# Editing a nanobody against a DUF1896 domain-containing protein

Target, a DUF1896 domain-containing protein from Bacteroidales: MLEQFLNEHHPDRVNDTSFIVSRAEEALNVYADAIRNGSSHLDAENLASEILYNGLNFSTYDMIMEVLWNEFSDTIPQGLAERLAAILLGNTAVRKAFAQYRTDDGFDSTPEYDLLYTELTGTIRLVIEWNELPVLKARH

Starting nanobody, numbered sequentially along the chain: DVQLQESGGGLVQAGGSLRLSCAASGSVLSIVIMGWWRQAPGKEREFVARIIAGEYTELADSVKGRFTISIDSAENTLALQMNRLKPEDTAVYYCFAQDSDVYWGQGTQVTVSS

A model of the two together, with the target as the first chain:
């Protein structure tokens, strides 16, 4: 179900009820049309699935989780990663990093993914590491 | 930009308690790290406590067991409960928030008399 997929991979979109209902209705219509036109149930399911998940196959949340898991496992406690990733998804510096690219379906297969991964690692390190005195950049 | 405003400082006798609050202009639950630093006269600022992602807390060794940091989501504030205060806790206490940048409040004076 789309709701569970959004909860797992796009938690920032799980409450967009009108998007969810509209996409589910579109997928059902595509399924029904495929069956009506003689497609197998398997082919109809594949077409409906393509509609249901279009533009959702790359997840900025999953990329943040991968960076946290791979690069910060010694820094952050077990069990904090999901909460931290959800907060970082809305973080201004992290959003600016993602905004440099078209992060649509297939982005994780492009060379730009590796560039963004490196940038995100540095961005998140600055956000969560504070071994320097914060007063050096403080705004009074 | 995050704007921070401390309150709750004052004069208290040794062994007493105070509760500091820090109001934020945005949701405290959306800020990666919030916390408290303090600065005694003639000394560098020192870390007191922080809360990461609204859940994970760390306290300086000098205040463990006496201070508690928490978020009050209903009031949208960061709080520092200070118990069993000692004269060496006398300082200006600063709220900070760390997100895209680091933001500081103006500070609130805590004075612990012997």
């Amino acid at each position: 179900m789309l709701e569970q997929f959004l909860n797992e991979h796009h938690p920032d979109r799980v409450n967009d009820t009108s998007f969810i209902v509209s996409r589910a209705e579109e997928a059902l219509n595509v399924y029904a049309d495929a069956i009506r036109n003689g497609s197998s149930h398997l082919d109809a399911e594949n077409l409906a699935s393509e509609i249901l998940y279009n533009g959702l196959n790359f997840s900025t949340y999953d990329m943040i989780m991968e960076v946290l898991w791979n690069e910060f496992s010694d820094t952050i406690p077990q069990g904090l990663a999901e909460r931290l990733a959800a907060i970082l998804l809305g973080n201004t510096a992290v959003r600016k990093a993602f905004a440099q690219y078209r992060t649509d379906d297939g982005f994780d297969s492009t060379p730009e993914y590796d560039l963004l991964y490196t940038e995100l690692t540095g961005t998140i390190r600055l956000v969560i590491e504070w071994n320097e005195l914060p007063v050096l950049k403080a705004r009074h | 930009d995050v704007q921070l405003q401390e309150s709750g400082g004052g004069l208290v006798q040794a062994g007493g308690s105070l509760r500091l609050s820090c109001a934020a202009s945005g949701s405290v639950l959306s800020i990666v790290i919030m916390g408290w630093w303090r600065q005694a006269p003639g000394k560098e600022r020192e870390f007191v406590a922080r809360i990461i992602a609204g859940e994970y807390t760390e306290l300086a060794d000098s205040v463990k067991g006496r201070f508690t940091i928490s978020i009050d989501s209903a009031e949208n504030t960061l709080a520092l409960q200070m118990n069993r205060l000692k004269p060496e806790d006398t300082a200006v206490y600063y709220c900070f928030a760390q997100d895209s940048d680091v933001y500081w409040g103006q500070g609130t004076q805590v004075t612990v008399s012997s």

All structures and effects on binding described here are computed predictions, not laboratory measurements.

## 1. Gln98→Asn and Ser100→His

With the starting nanobody as the reference, what do the CDR3 edits Gln98→Asn and Ser100→His do?

The candidate ranks about the same, and neither edit is kept. In a shifted pose, Asn98 retains glutamine's hydrogen bond to the target backbone at Val127 but loses the one at Glu129. His100 trades serine's bond to the backbone of target Ala93 for packing against Ala93, Thr123 and Leu126. Gains and losses may cancel.

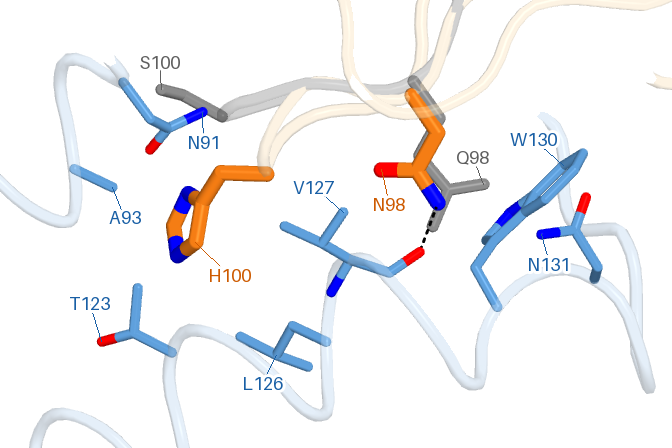
Gln98→Asn and Ser100→His near target Ala93, Leu126 and Val127, with old side chains gray, new ones orange and target residues blue. These views use one predicted model apiece and draw its polar contacts as dashes; some don't hold up in repeat predictions, and the text doesn't count them.

## 2. Phe96→Trp and Ser100→His

What if Ser100→His comes with Phe96→Trp, also in CDR3?

This candidate ranks lower. Phe96 has no steady target contact in the reference, while Ser100 bonds to the target backbone. The edited nanobody cannot be placed reliably, so contacts do not explain the decline.

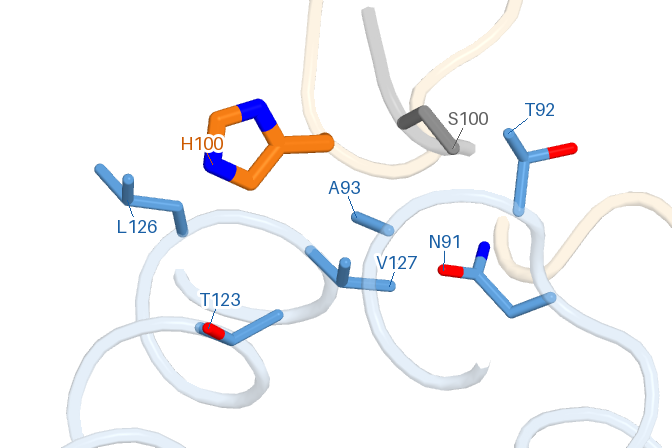
Ser100→His near target Ala93, Thr123 and Leu126.

## 3. Ile31→Thr and Gln98→Asn

How does Ile31→Thr in CDR1 fare alongside Gln98→Asn?

The modelled interface improves, making this the new reference. Ile31 only grazes target Ile87, and Thr31 has no steady partner. The shorter Asn98 gives up the bond to target Glu129, keeps the one to Val127's backbone, and rests against Val127 and Trp130.

As the pose shifts, binder Val32 reaches target Leu88 and binder Arg50 bonds to the backbone of target Ile128. The fit may be closer, but neither edit can be credited alone.

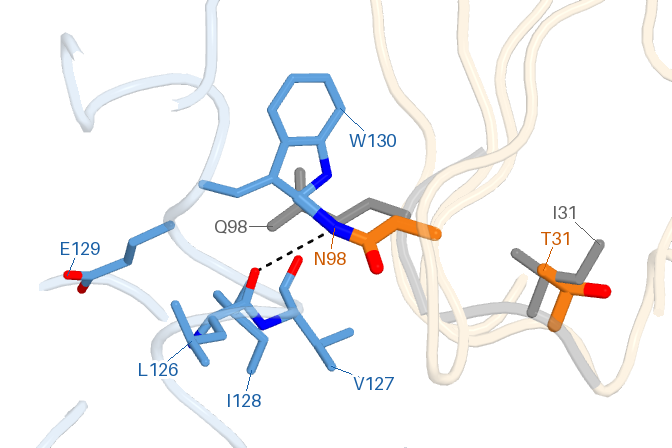
Gln98→Asn and Ile31→Thr with target Val127, Glu129 and Trp130.

## 4. Ser100→His

What does Ser100→His do by itself on this reference?

It ranks lower and is dropped. Serine hydrogen-bonds to the target backbone at Thr92 and Ala93, whereas histidine bonds along the target loop from Gly90 to Thr92. The pose moves, and binder Val32 and Ile33 lose packing against target Leu88, Val127 and Ile128. That hydrophobic loss may outweigh the new bonds.

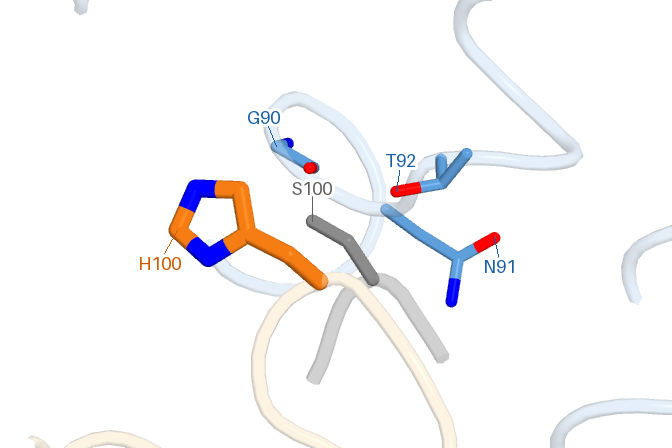
Ser100→His beside target Gly90, Asn91 and Thr92, with the old binder laid onto the new pose.

## 5. Ile33→Phe

What follows from Ile33→Phe in CDR1?

The modelled interface deteriorates sharply. Isoleucine lies against target Val127 and Ile128, but phenylalanine yields no dependable pose. A rigid aromatic ring is plausibly too bulky beside this helix.

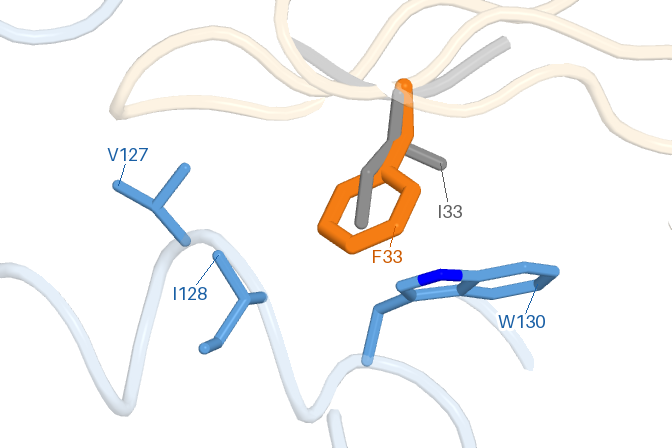
Ile33→Phe near target Val127, Ile128 and Trp130.

## 6. Phe96→Trp and Ser100→His

How do Phe96→Trp and Ser100→His fare with binder Thr31 and Asn98 in place?

The pair ranks far lower. In this reference, Phe96 contacts target Trp130 and Ser100 bonds to target Thr92 and Ala93. The candidate's placement is uncertain. A larger ring might crowd Trp130, but the tryptophan edit is not tested alone.

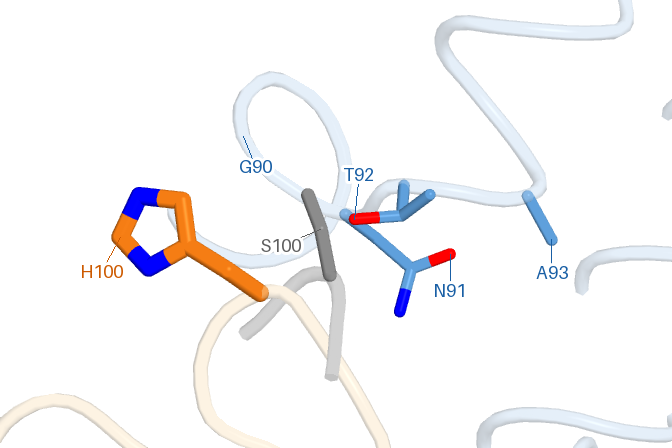
Ser100→His with target Gly90 through Ala93.

## 7. Asp99→His

Where does the CDR3 edit Asp99→His rank?

It ranks far below the reference. Asp99 hydrogen-bonds through its own backbone to target Asn91, and histidine gives no trustworthy pose for comparison. The small acidic side chain may help shape CDR3, though the contacts cannot establish this.

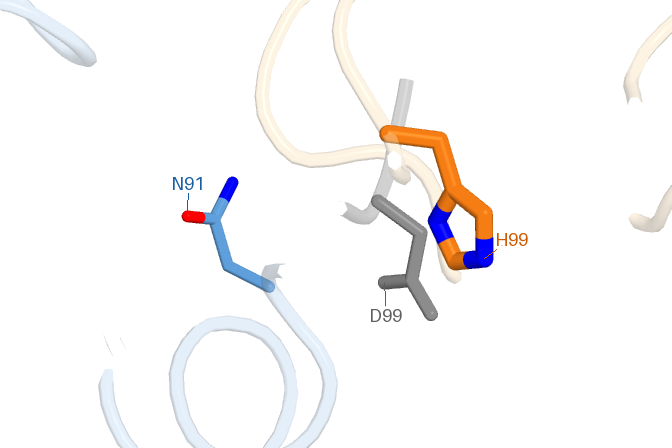
Asp99→His beside target Asn91.

## 8. Ile33→Val

What is the effect of Ile33→Val in CDR1?

The candidate ranks higher and becomes the reference. One carbon smaller, valine stays against target Val127 but lets go of Ile128. Binder Arg50 gains a salt bridge to target Glu132, although binder Glu58 also brings a like charge near that residue. A compact branched side chain may let the nanobody settle more comfortably against the helix.

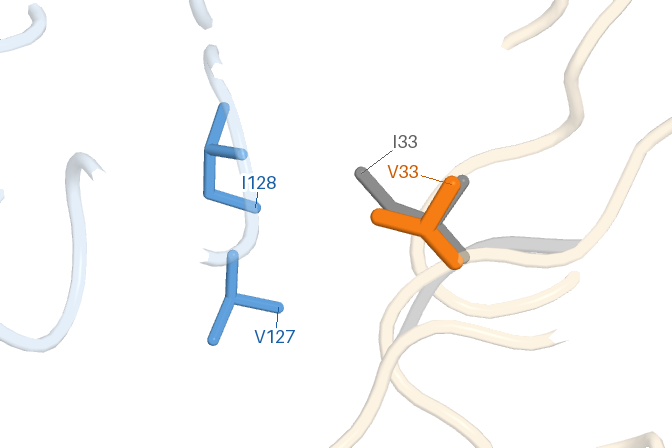
Ile33→Val with target Val127 and Ile128.

## 9. Ser100→His

With Val33 in the binder, what does Ser100→His do?

The modelled interface improves, and His100 joins the reference. Serine's hydrogen bonds to target Asn91, Thr92 and Ala93 give way to packing against Ala93, Thr123 and Leu126. Binder Arg50 loses its contacts with target Asn131 and Glu132.

The same edit ranks lower in candidate 4, which differs only in having Ile33. The ring's value therefore seems to depend on whether the rest of the binder seats it against these helical residues.

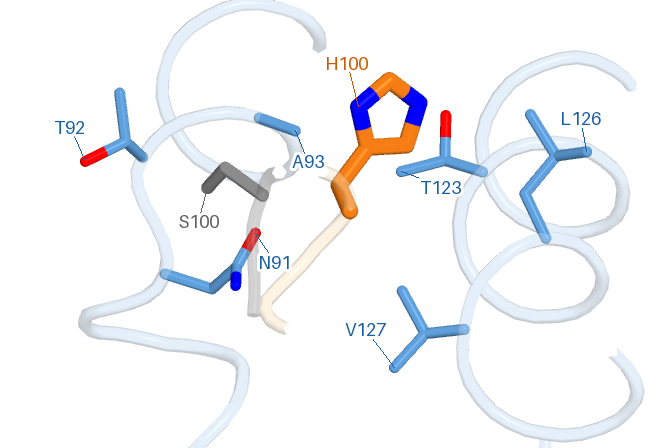
Ser100→His among target Asn91, Ala93, Thr123 and Leu126.

## 10. Val33→Ala and Tyr56→Asn

What happens when Val33→Ala in CDR1 accompanies Tyr56→Asn in CDR2?

The candidate ranks far lower. Alanine loses valine's contact with target Val127. Asn56 still meets target Pro77 and Leu80, but offers them a small polar amide in place of an aromatic ring. The pose shifts, and binder Ile52 leaves target Leu80. Reduced hydrophobic packing is a likely cause, from either edit or both.

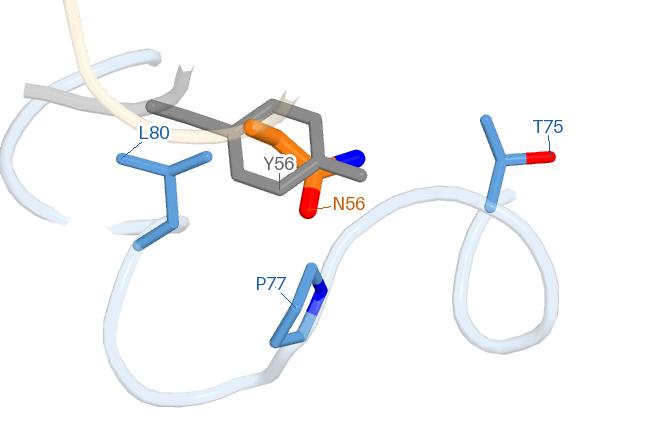
Tyr56→Asn near target Thr75, Pro77 and Leu80.

## 11. Asp99→Gln

How does the design respond to Asp99→Gln in CDR3?

Its modelled interface deteriorates greatly. Gln99 preserves the backbone bond to target Asn91, yet contacts rearrange elsewhere: binder Val33 loses target Val127, and binder Ile52 moves from target Leu80 to Leu84 and Ile128. The longer, neutral side chain apparently acts indirectly.

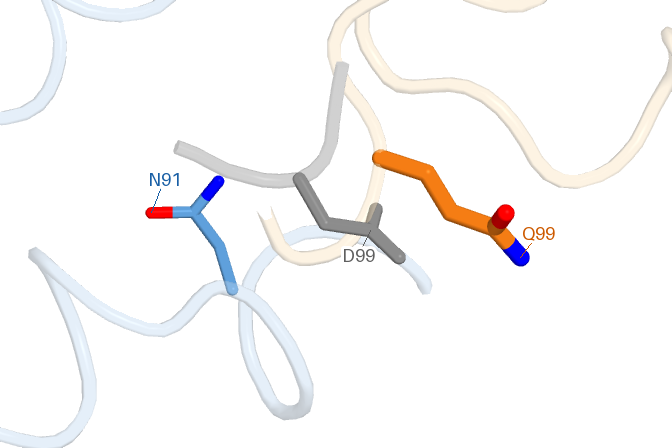
Asp99→Gln beside target Asn91.

## 12. Arg50→His

What comes of Arg50→His in CDR2?

This candidate ranks much lower. Arginine donates a hydrogen bond to the backbone of target Ile128, at the end of a helix. Histidine merely brushes Ile128 and Asn131, probably lacking the reach to make that bond.

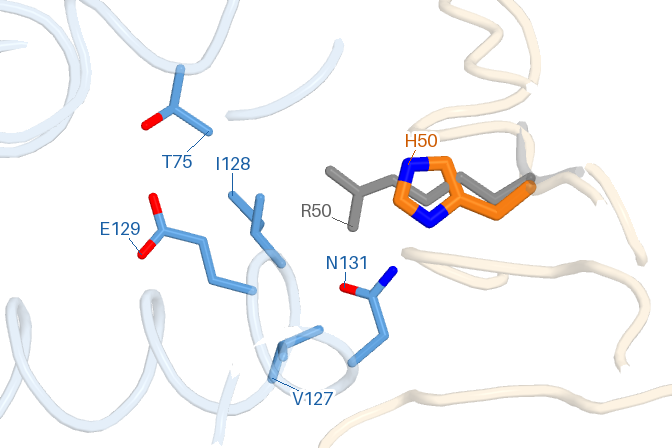
Arg50→His with target Ile128, Glu129 and Asn131.

## 13. Val102→Phe

How does Val102→Phe in CDR3 compare with the reference?

It ranks lower. Phenylalanine keeps valine's contact with target Trp130 and adds Pro134. In the binder framework, Trp37 and Arg45 gain target Leu133, while Trp37 loses target Asn131. Despite the extra packing the design suffers, and the contacts do not clearly say why.

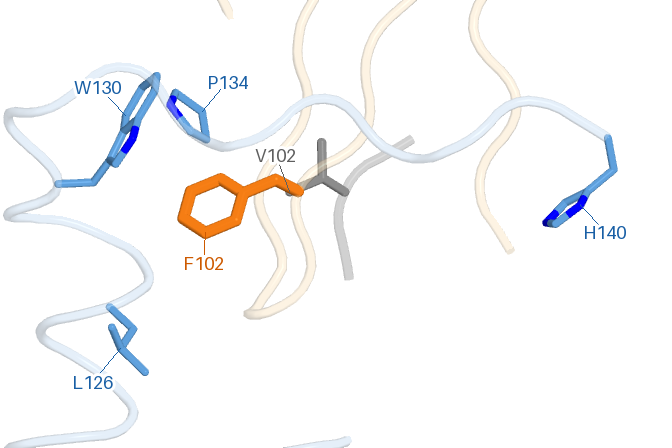
Val102→Phe near target Trp130 and Pro134.

## 14. Asn98→Asp

What does Asn98→Asp do in CDR3?

The modelled interface deteriorates severely. Asparagine's amide donates hydrogen bonds to the target backbone at Leu126 and Val127. Aspartate has a similar shape and still touches Val127, but its carboxylate cannot donate to carbonyl oxygens. A new salt bridge to target Lys137 apparently fails to compensate, and binder Trp37 and Trp104 both lose target Trp130.

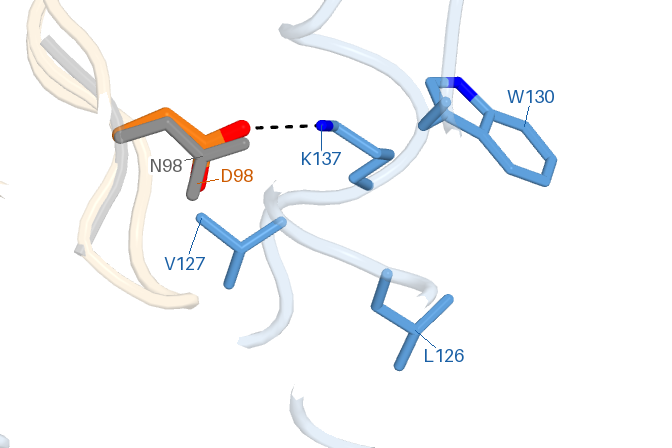
Asn98→Asp with target Leu126, Val127, Trp130 and Lys137.

## 15. Leu29→Phe and Asn98→Asp

What if Asn98→Asp is combined with Leu29→Phe in CDR1?

The combination ranks lower than the reference. Like leucine, Phe29 only skims target Arg83 and Ile87, while Asp98 again lacks the bonds to the target backbone. The decline is milder than with Asp98 alone, so Phe29 may soften it, though its contacts offer no explanation.

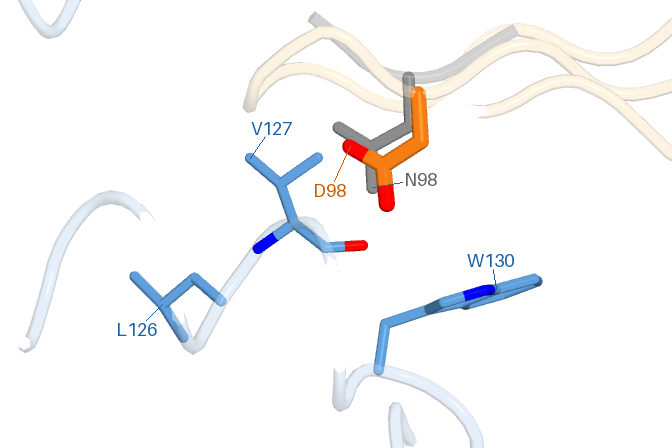
Asn98→Asp near target Leu126, Val127 and Trp130.

## 16. Asp99→Glu

Where does Asp99→Glu in CDR3 leave the design?

The modelled interface deteriorates. Glu99 bonds to target Asn91 through its side chain, where aspartate uses its backbone. Neighbouring His100 loses target Thr123 and Leu126, and binder Val33 loses target Val127. With the charge unchanged, the extra length seems to disturb how the loop sits.

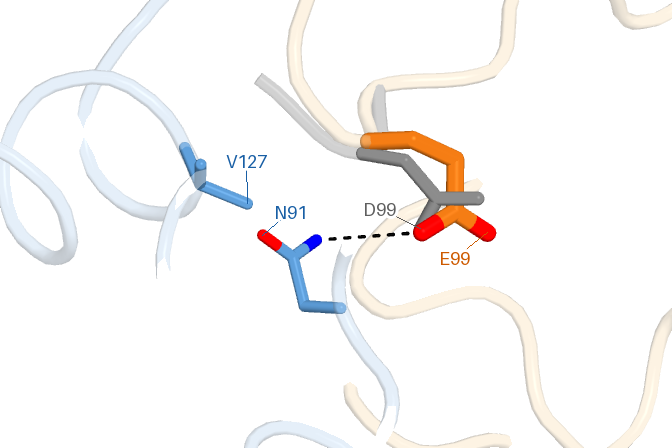
Asp99→Glu with target Asn91 and Val127.

## 17. Asn98→Gln

What happens when Asn98→Gln restores the starting residue in CDR3?

The candidate ranks far lower. Glutamine bonds to the backbone of target Leu126 but loses asparagine's bond and packing with Val127. The pose shifts, and binder Asp99 loses its bond to target Asn91. This isolated edit suggests that the amide's length matters, at least in the present reference.

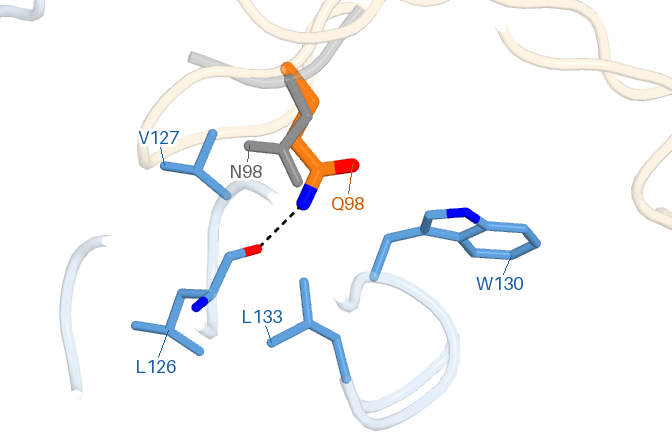
Asn98→Gln near target Leu126, Val127 and Trp130.

## 18. Glu55→Ile

How does Glu55→Ile fare in CDR2?

It ranks below the reference. Both side chains lie against target Leu80 and Arg83, but only glutamate forms a salt bridge with Arg83. Losing that charge pair probably explains the decline.

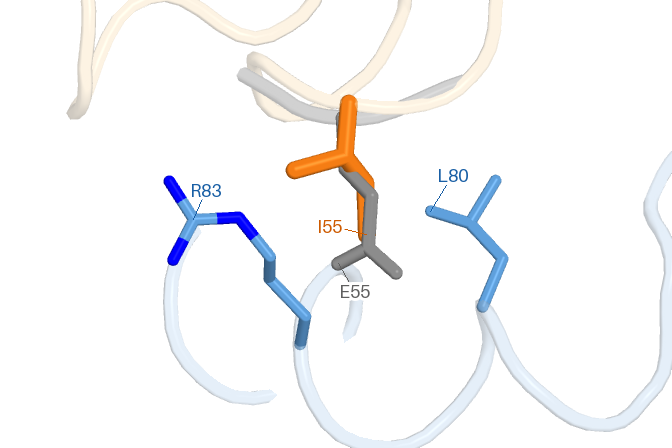
Glu55→Ile beside target Leu80 and Arg83.

## The best design and what the target wants

Candidate 9 is the best overall, carrying Ile31→Thr, Ile33→Val, Gln98→Asn and Ser100→His. It ranks far higher than the start, and its interface is predicted with confidence.

Final sequence: DVQLQESGGGLVQAGGSLRLSCAASGSVLSTVVMGWWRQAPGKEREFVARIIAGEYTELADSVKGRFTISIDSAENTLALQMNRLKPEDTAVYYCFANDHDVYWGQGTQVTVSS

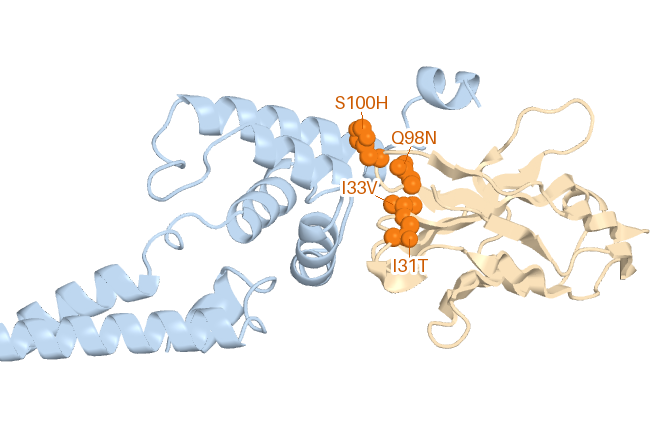
The final complex, with the target pale blue, the binder pale orange and side chains that differ from the start as orange spheres.

Around the target helix bearing Leu126, Val127 and Ile128, the predictions favor compact hydrophobic side chains and well-placed hydrogen-bond donors. Binder Val32 and Val33 supply the packing, while the short amide of Asn98 and the long side chain of Arg50 reach the target backbone. Binder His100 adds ring packing, a benefit seen with Val33 present, and Asp99 outranks every replacement tried.

Near target Pro77, Leu80 and Arg83, the favored design packs with binder Ile52, Ala53 and Tyr56 and keeps the acidic Glu55 for its salt bridge. Binder Trp37, Val102 and Trp104 cover target Trp130.

In the binder, the predictions disfavor phenylalanine at 33 or 102, histidine at 50, isoleucine at 55, and an acid or longer amide at 98. Ala33 with Asn56, and Trp96 with His100, are also disfavored, though that evidence applies only to the pairs.